# Substitutions in a minibinder against ribosome-binding factor A

The target was ribosome-binding factor A from Candidatus Vogelbacteria.

Target sequence: MPDLHHHRLERSLTELVAKFINQEASTQSLVTVTRLKLSEDQYHADIYISVLPEAEERAALAFVKNHLSELRDYVKKQANFRSLPHFTVDLDYEEKARQMGS

Starting binder sequence: MSEGEKYILKLRNIHRLLQELISGKDPEKIIEELHELIKEDEHIYVFKTKDASVIAYIDDDGSLVVEITPKEQ

In silico complex, binder last:
């Protein structure tokens, strides 16, 4: 079916995730939402982030993991979704290591 | 230099540009440099300080979007 609708939804969710992260207090770190993969059935959304400095990676990842229910509530308020995906989050190691192979 | 190392250097440059932007330095030059640096990716960058936060990304028509939200004093 139209992949354009799926892509628009992924983009919308990505922006909401970024806005959620943006409203939480955290100094001196850059958090990049590098991609969001929404499953074909739209019940699952996998969030990938990169964090600088590297020393802040664990704290940033843990923060998002521990606030996934708050993220879900935020998304529900912003977009009037009737059904929300279950969110997961992980670091985007593929983006950092892409094309290295070796 | 590995692709991972190139990516980290790119992120450090983005981080510096966003810090300079929040501090009120020459915004036109910083916006131009930032656009050139991220023009081909679909990432969304979030940078926060105690005084402000920034979201930056490339929209569907290739324009740079930068939203700066000042924090309450």

All structures were predicted, and every binding outcome was computed from them rather than measured.

## The binder's strands and first helix

The first variant carried I55E. Ile55, in the binder's second strand, had rested against the target's Lys19 and Asn22. On this prediction, the substitution would weaken binding, so the starting design remained the incumbent. The variant could not be placed reliably on the target. Despite the nearby lysine, the site probably suited a nonpolar side chain better than a carboxylate.

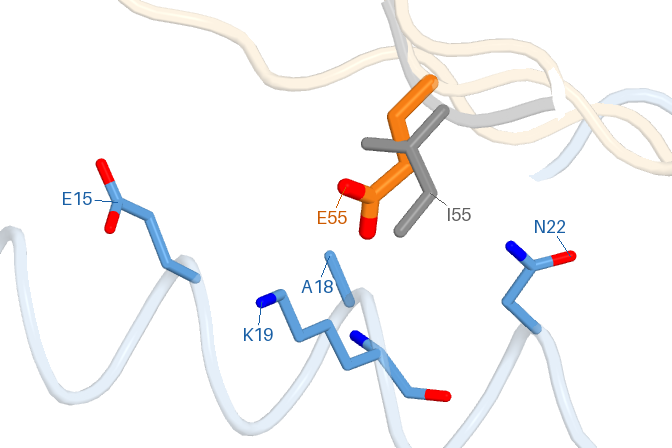
I55E near the target's Glu15, Ala18, Lys19 and Asn22, with the old side chain gray, the new one orange and target residues blue. Here and below, any dashes link polar atoms that lie close in one sampled model; the text follows the consensus of the predictions, so the two can differ.

Y7F altered a first-helix tyrosine that hydrogen-bonded to the target's Ser50 and lay against Ser50, Glu95 and Lys96. If tested, this variant would be expected to come out ahead, and it became the incumbent. Phe7 stayed against Ser50 and Glu95, while binder Leu11 reached the target's Thr32. The ring apparently mattered more than its hydroxyl, which may have been costly to strip of water.

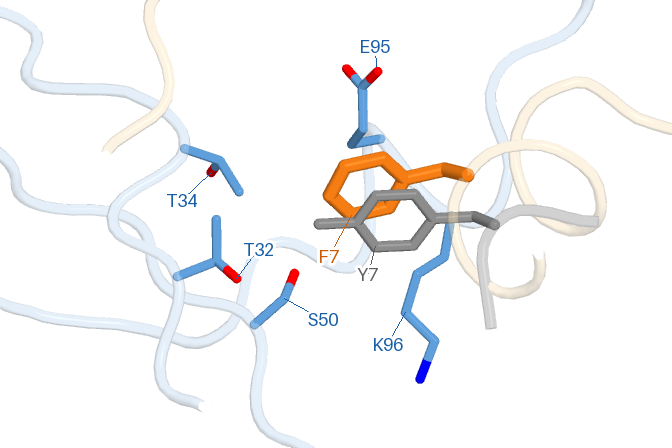
Y7F with the target's Thr32, Thr34, Ser50, Glu95 and Lys96.

In E42A/Y45D, the original loop glutamate had hydrogen-bonded to the target's His7 and, through its backbone, to Arg11; Tyr45, in the first strand, had covered the target's Leu30 and Thr32. Predicted affinity decreased, and the pair was discarded. Ala42 made no lasting contact, and Asp45 hydrogen-bonded to Thr32 but left Leu30, which binder Ile14 now touched. Either the lost polar anchor or the lost aromatic cover could have been responsible.

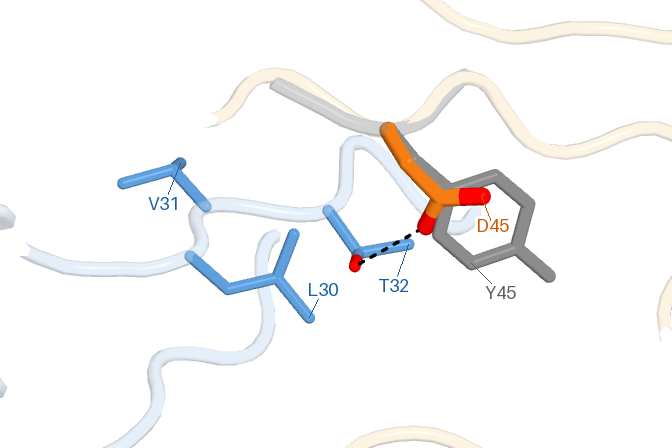
Y45D with the target's Leu30, Val31 and Thr32.

## The first helix and its surroundings

Q19E replaced a helical glutamine that had no persistent contact with the target. The prediction was for stronger binding, and the substitution was kept. Glu19 made no such contact either, so the interface offered no direct explanation.

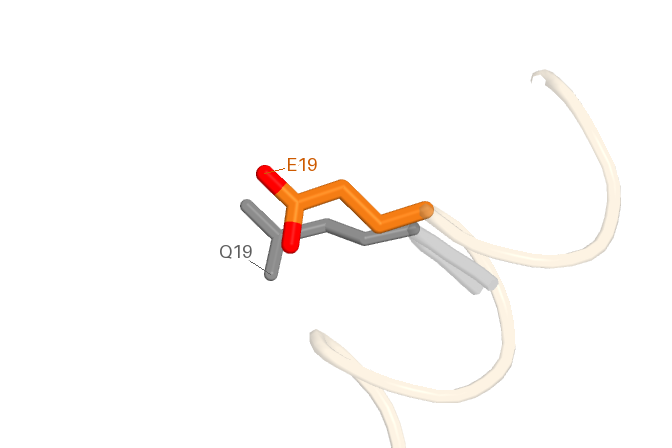
Q19E, with no target residue close enough to be drawn.

I8R/H15R changed Ile8, which had no regular partner, and His15, which leaned on the target's Leu30. This variant was expected to outperform the incumbent and took its place. Arg8 grazed the target's Val51, Leu52, Glu54 and Glu57, and Arg15 settled against Leu52, while binder Leu11 left Thr32 and Leu52. Arginine's long stem can cover a leucine and its charge can complement nearby glutamates, but neither substitution could be credited alone.

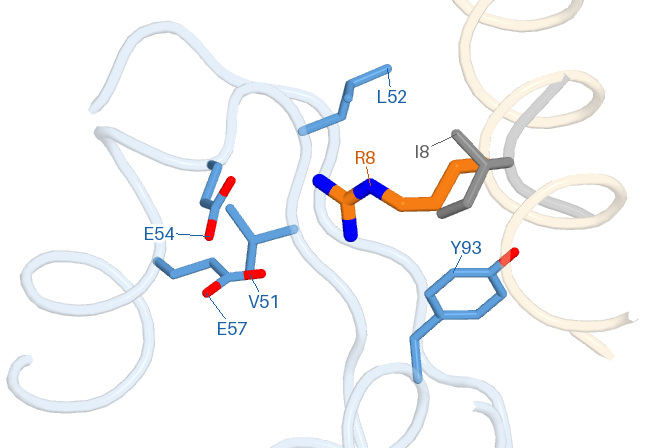
I8R with the target's Val51, Leu52, Glu54, Glu57 and Tyr93.

L18I altered a residue that only brushed the target's Leu30. Modelled affinity fell sharply, and Leu18 was retained. Ile18 lost that contact, and binder Leu11 replaced Arg15 against the target's Leu52. Branching close to the backbone may have disturbed how the helix was seated.

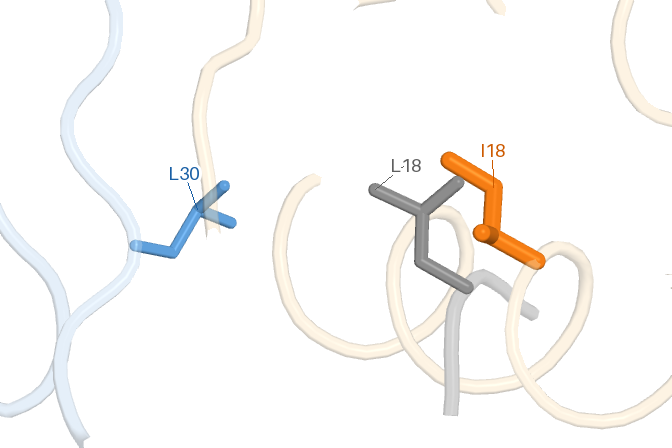
L18I with the target's Leu30.

E3S removed a glutamate near the start of the helix that had no stable partner in the incumbent. On this prediction, binding would be about the same, and the substitution was not adopted. Ser3 just reached the target's Arg98, suggesting a peripheral position.

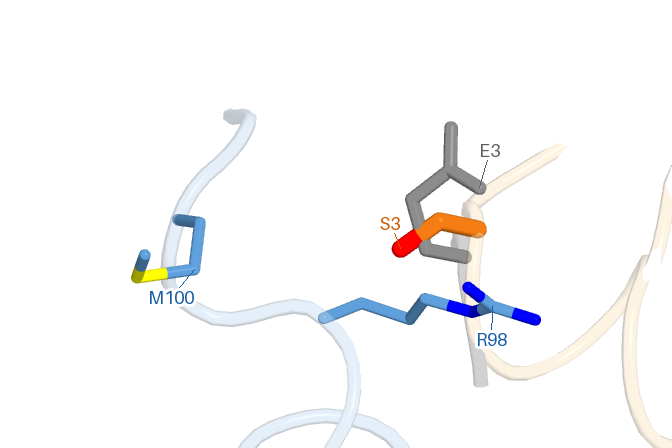
E3S with the target's Arg98 and Met100.

## The paired strands and the target's helix

Y45F removed the hydroxyl from the binder ring covering the target's Leu30 and Thr32. In a test, it would be expected to fall far behind the incumbent, and it was dropped. Phe45 kept only Thr32, and binder Phe7 lost the target's Ser50. Although no hydrogen bond from Tyr45 to the target had been seen, its hydroxyl may have helped position the ring.

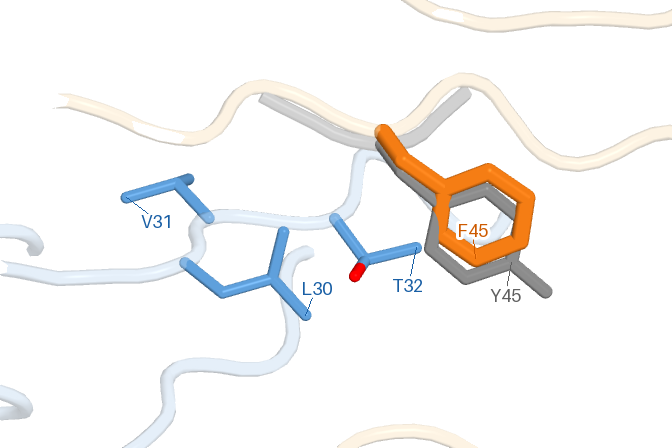
Y45F with the target's Leu30, Val31 and Thr32.

I44V/F47Y/I55L/Y57R spanned two binder strands. Ile44 had touched the target's Thr14, Glu15 and Ala18 and paired backbones with Val33. Phe47 had met the target's Ser29 and Leu30, Ile55 its Lys19 and Asn22, and Tyr57 its Glu15. Computed affinity increased, and all four substitutions were carried forward.

Val44 gave up Thr14 but preserved the pairing, Tyr47 kept the same partners, and Leu55 added Ala18. Arg57 formed a salt bridge with Glu15, although it approached the target's similarly charged Arg11. That arginine traded its hydrogen bond to the backbone of binder Glu42 for salt bridges with binder Glu42 and Asp60. Better charge pairing plausibly helped, but no substitution was isolated.

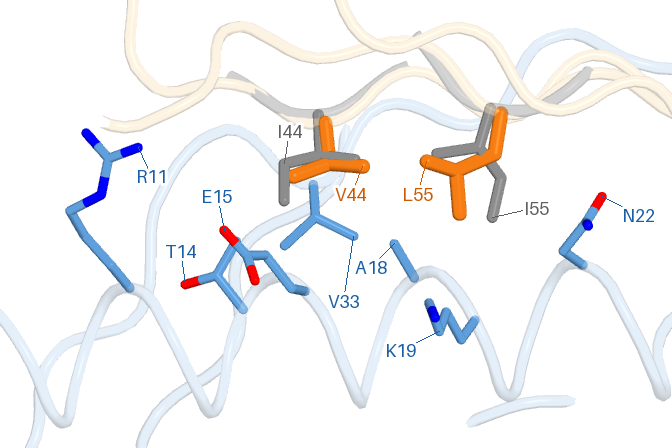
I44V and I55L with the target's Arg11, Thr14, Glu15, Ala18, Lys19, Asn22 and Val33.

## The helical face and second strand

L11F/I58V changed Leu11, which sat against the target's Leu30, and Ile58, whose backbone hydrogen-bonded to the target's Arg11. Binding was predicted to weaken, and the incumbent stood. Val58 kept its bond, but Phe11 moved to the target's Thr32, Glu95 and Gln99. Binder Arg8 bonded to the Gln99 backbone, and Phe7 lost Ser50. The larger ring may have displaced the helix.

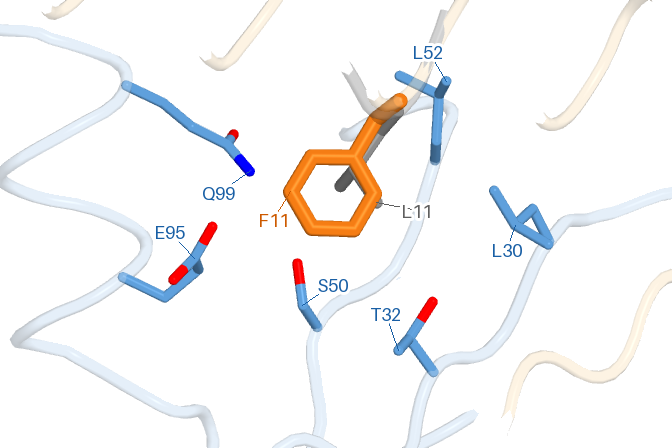
L11F with the target's Leu30, Thr32, Ser50, Leu52, Glu95 and Gln99.

G4A/L55A/R57H/D59E altered the unengaged Gly4, Leu55 on the target's Ala18, Lys19 and Asn22, Arg57 bridging to its Glu15, and Asp59 at the fringe of its Arg11. The variant was expected to trail the incumbent and was set aside. Ala4 reached Gln99, but Ala55 merely skimmed Asn22, His57 touched Glu15 without a salt bridge, and Glu59 brought negative charge near Glu15. Binder Tyr45 also lost the target's Leu30. These changes probably outweighed new hydrogen bonds from binder Tyr47 and Lys48 to the target's loop region.

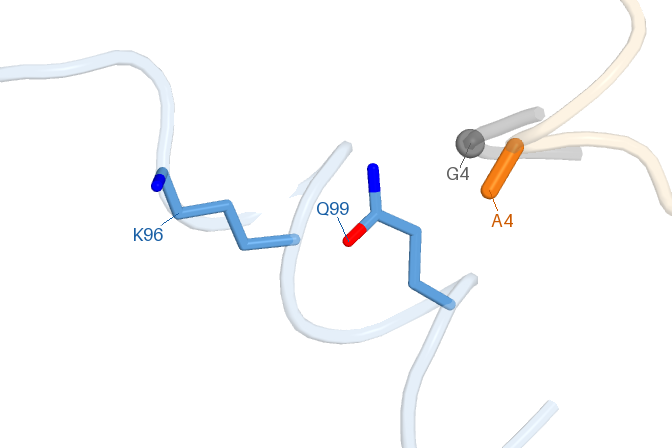
G4A with the target's Lys96 and Gln99.

In E3P/L18V/R57S/T69Y, Glu3 had been free, Leu18 had brushed the target's Leu30, Arg57 had paired with its Glu15, and third-strand Thr69 had grazed its Asn22. Predicted affinity dropped steeply, and none was kept. Pro3 met Gln99 and Tyr69 still grazed Asn22, but Val18 and Ser57 made no sustained contact. The lost salt bridge was one likely cause; another was valine, which branches like the earlier Ile18.

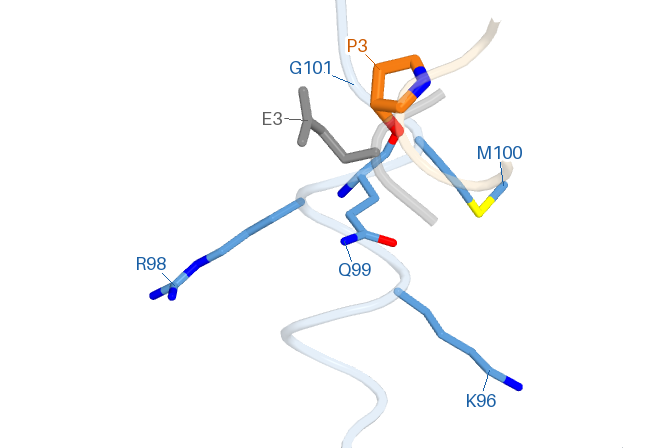
E3P with the target's Lys96, Arg98, Gln99, Met100 and Gly101.

## The ends of the strand pair

R12L/Y47K/S53V/D59K replaced Arg12 on the target's Leu52, Tyr47 on its Ser29 and Leu30, Ser53 hydrogen-bonded to its Asn22, and Asp59 near its Arg11. On this prediction, binding would be much weaker, so the incumbent was unchanged. Leu12 held Leu52, but Lys47 turned to the Thr27 backbone, Val53 touched Asn22 without bonding, and Lys59 made no regular contact. Binder Phe7, Arg15 and Glu42 also lost partners. Uncovering Leu30 and removing the serine hydroxyl may both have contributed.

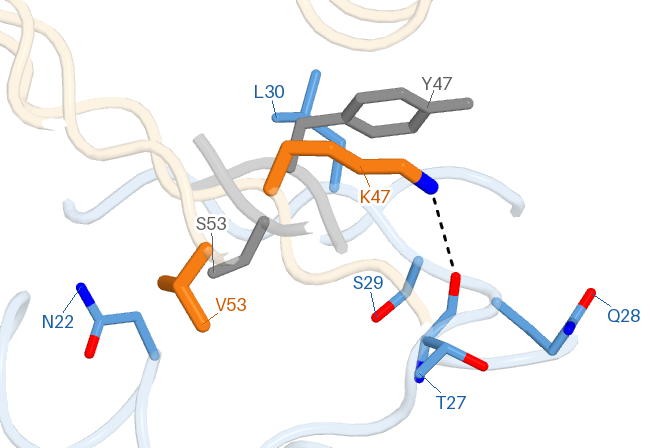
Y47K and S53V with the target's Asn22, Thr27, Gln28, Ser29 and Leu30.

H43L changed the loop histidine lying over the target's Thr32 and Thr34. If tested, it would be expected to finish well behind the incumbent, and His43 stayed. Leu43 touched both threonines, yet binder Phe7 lost Ser50, Tyr45 lost Leu30, and Glu42 lost its salt bridge to Arg11. The flat, polar ring seemingly helped align the wider interface.

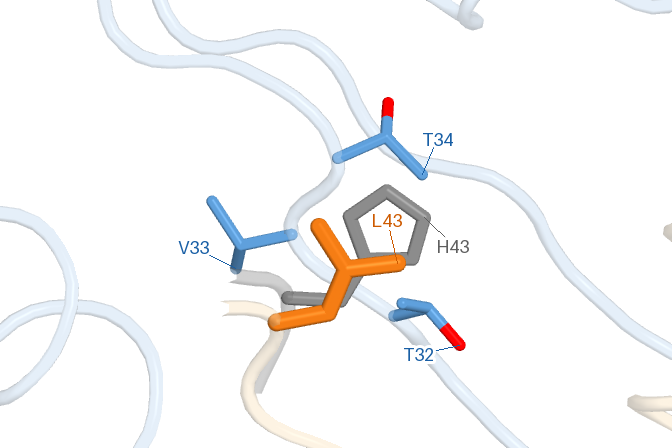
H43L with the target's Thr32, Val33 and Thr34.

## Around the target's Leu30 and Leu52

R8K/L11Y/R15K/V54A altered Arg8, by then without a consistent partner, Leu11 on the target's Leu30, Arg15 on its Leu52, and Val54 just within reach of its Asn22. Modelled affinity declined, and the variant was abandoned. Lys8 met Gln99, Lys15 shifted to Leu30, and Ala54 remained marginal. Tyr11 touched Thr32 and hydrogen-bonded to Glu95, while binder Phe7 exchanged Ser50 for Arg98. As with Phe11, an aromatic ring may have pushed the helix out of position.

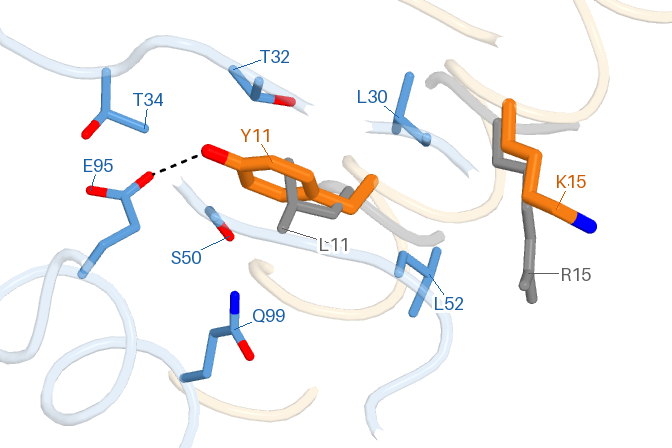
L11Y and R15K with the target's Leu30, Thr32, Thr34, Ser50, Leu52, Glu95 and Gln99.

R12Y/H43T/V46T/Y47E replaced Arg12 on the target's Leu52, His43 on its Thr32 and Thr34, and Tyr47 on its Ser29 and Leu30. It also replaced Val46, which paired backbones with the target's Val31 and nestled against Ala18, Ile21 and Asn22. Far weaker binding was predicted, and the set was rejected. Tyr12 kept Leu52, but Thr43 lost Thr32, Glu47 lost Ser29, and Thr46 lost Ile21 while adding a hydrogen bond to the Val31 backbone. Binder Glu42 let go of His7 and Arg11. Polarity at the largely nonpolar site of Val46 was one plausible cost.

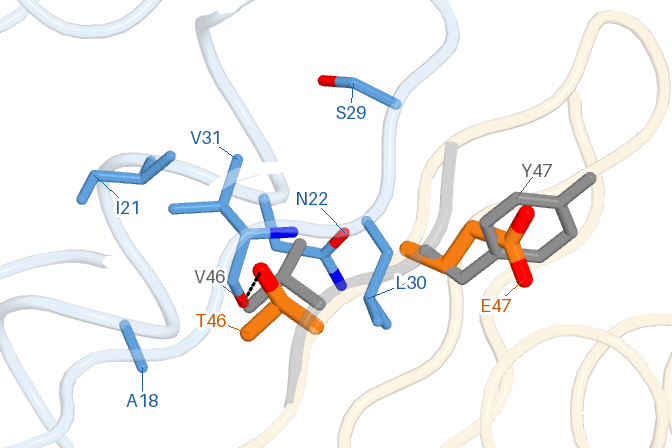
V46T and Y47E with the target's Ala18, Ile21, Asn22, Ser29, Leu30 and Val31.

Y45L/Y47Q removed the tyrosines that together covered the target's Ser29, Leu30 and Thr32. The variant was expected to rank far below the incumbent and was not retained. Leu45 held only Thr32, and Gln47 made glancing contact with Ser29 and Leu30. Every replacement of Tyr45 had left Leu30, suggesting a specific need for tyrosine there.

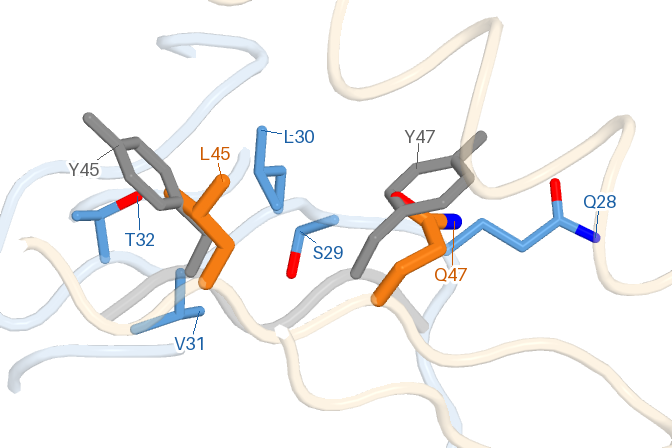
Y45L and Y47Q with the target's Gln28, Ser29, Leu30, Val31 and Thr32.

## The third strand

E67D shortened a glutamate at the edge of the target's Lys19. Predicted affinity was essentially maintained, and the incumbent stayed. Asp67 lost the faint contact, which had presumably contributed little.

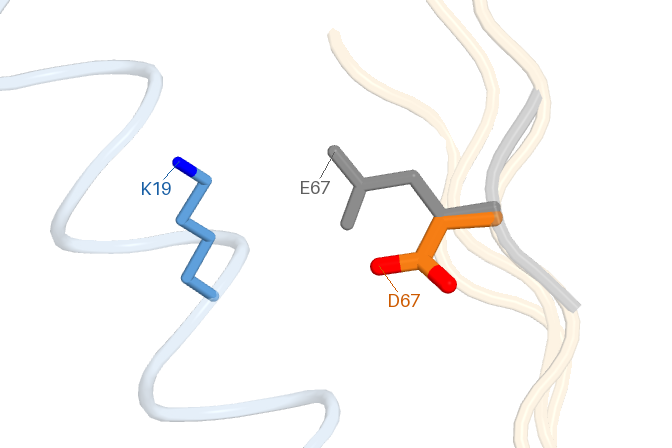
E67D with the target's Lys19.

## The resulting interface

The best design carried Y7F/I8R/H15R/Q19E/I44V/F47Y/I55L/Y57R. It was predicted to bind far better than the starting design, with a confidently modelled interface.

Its sequence was: MSEGEKFRLKLRNIRRLLEELISGKDPEKIIEELHELIKEDEHVYVYKTKDASVLARIDDDGSLVVEITPKEQ

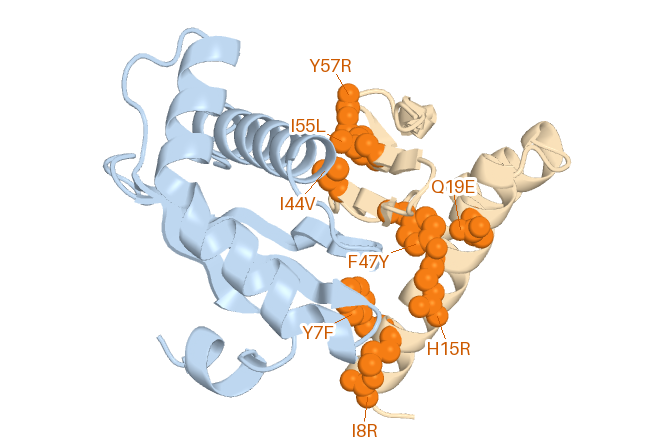
The final complex, with the target pale blue, the binder pale orange and side chains that differ from the start as orange spheres.

The predictions favored a binder strand paired with the target's Val31 and Val33, using nonpolar side chains at 44 and 46, supported by Leu55, to cover the target's helix around Ala18. On the strand's other face, they favored His43 over the threonines, tyrosine at 45 and an aromatic ring at 47 over Leu30. The binder's helix fared best with Phe7 against Ser50, leucines at 11 and 18, and Arg12 and Arg15 over Leu52. At the polar margins, the preferred design set Arg57 against the target's Glu15, Glu42 and Asp60 against its Arg11, and Ser53 and Lys48 as hydrogen-bond partners around its Asn22.

The predictions disfavored glutamate at 55, isoleucine at 18, leucine at 43 and even phenylalanine at 45. Less certainly, because the substitutions came in groups, they argued against aromatic bulk at 11, polarity at 46, nonaromatic residues at 47 and loss of the positive charge at 57.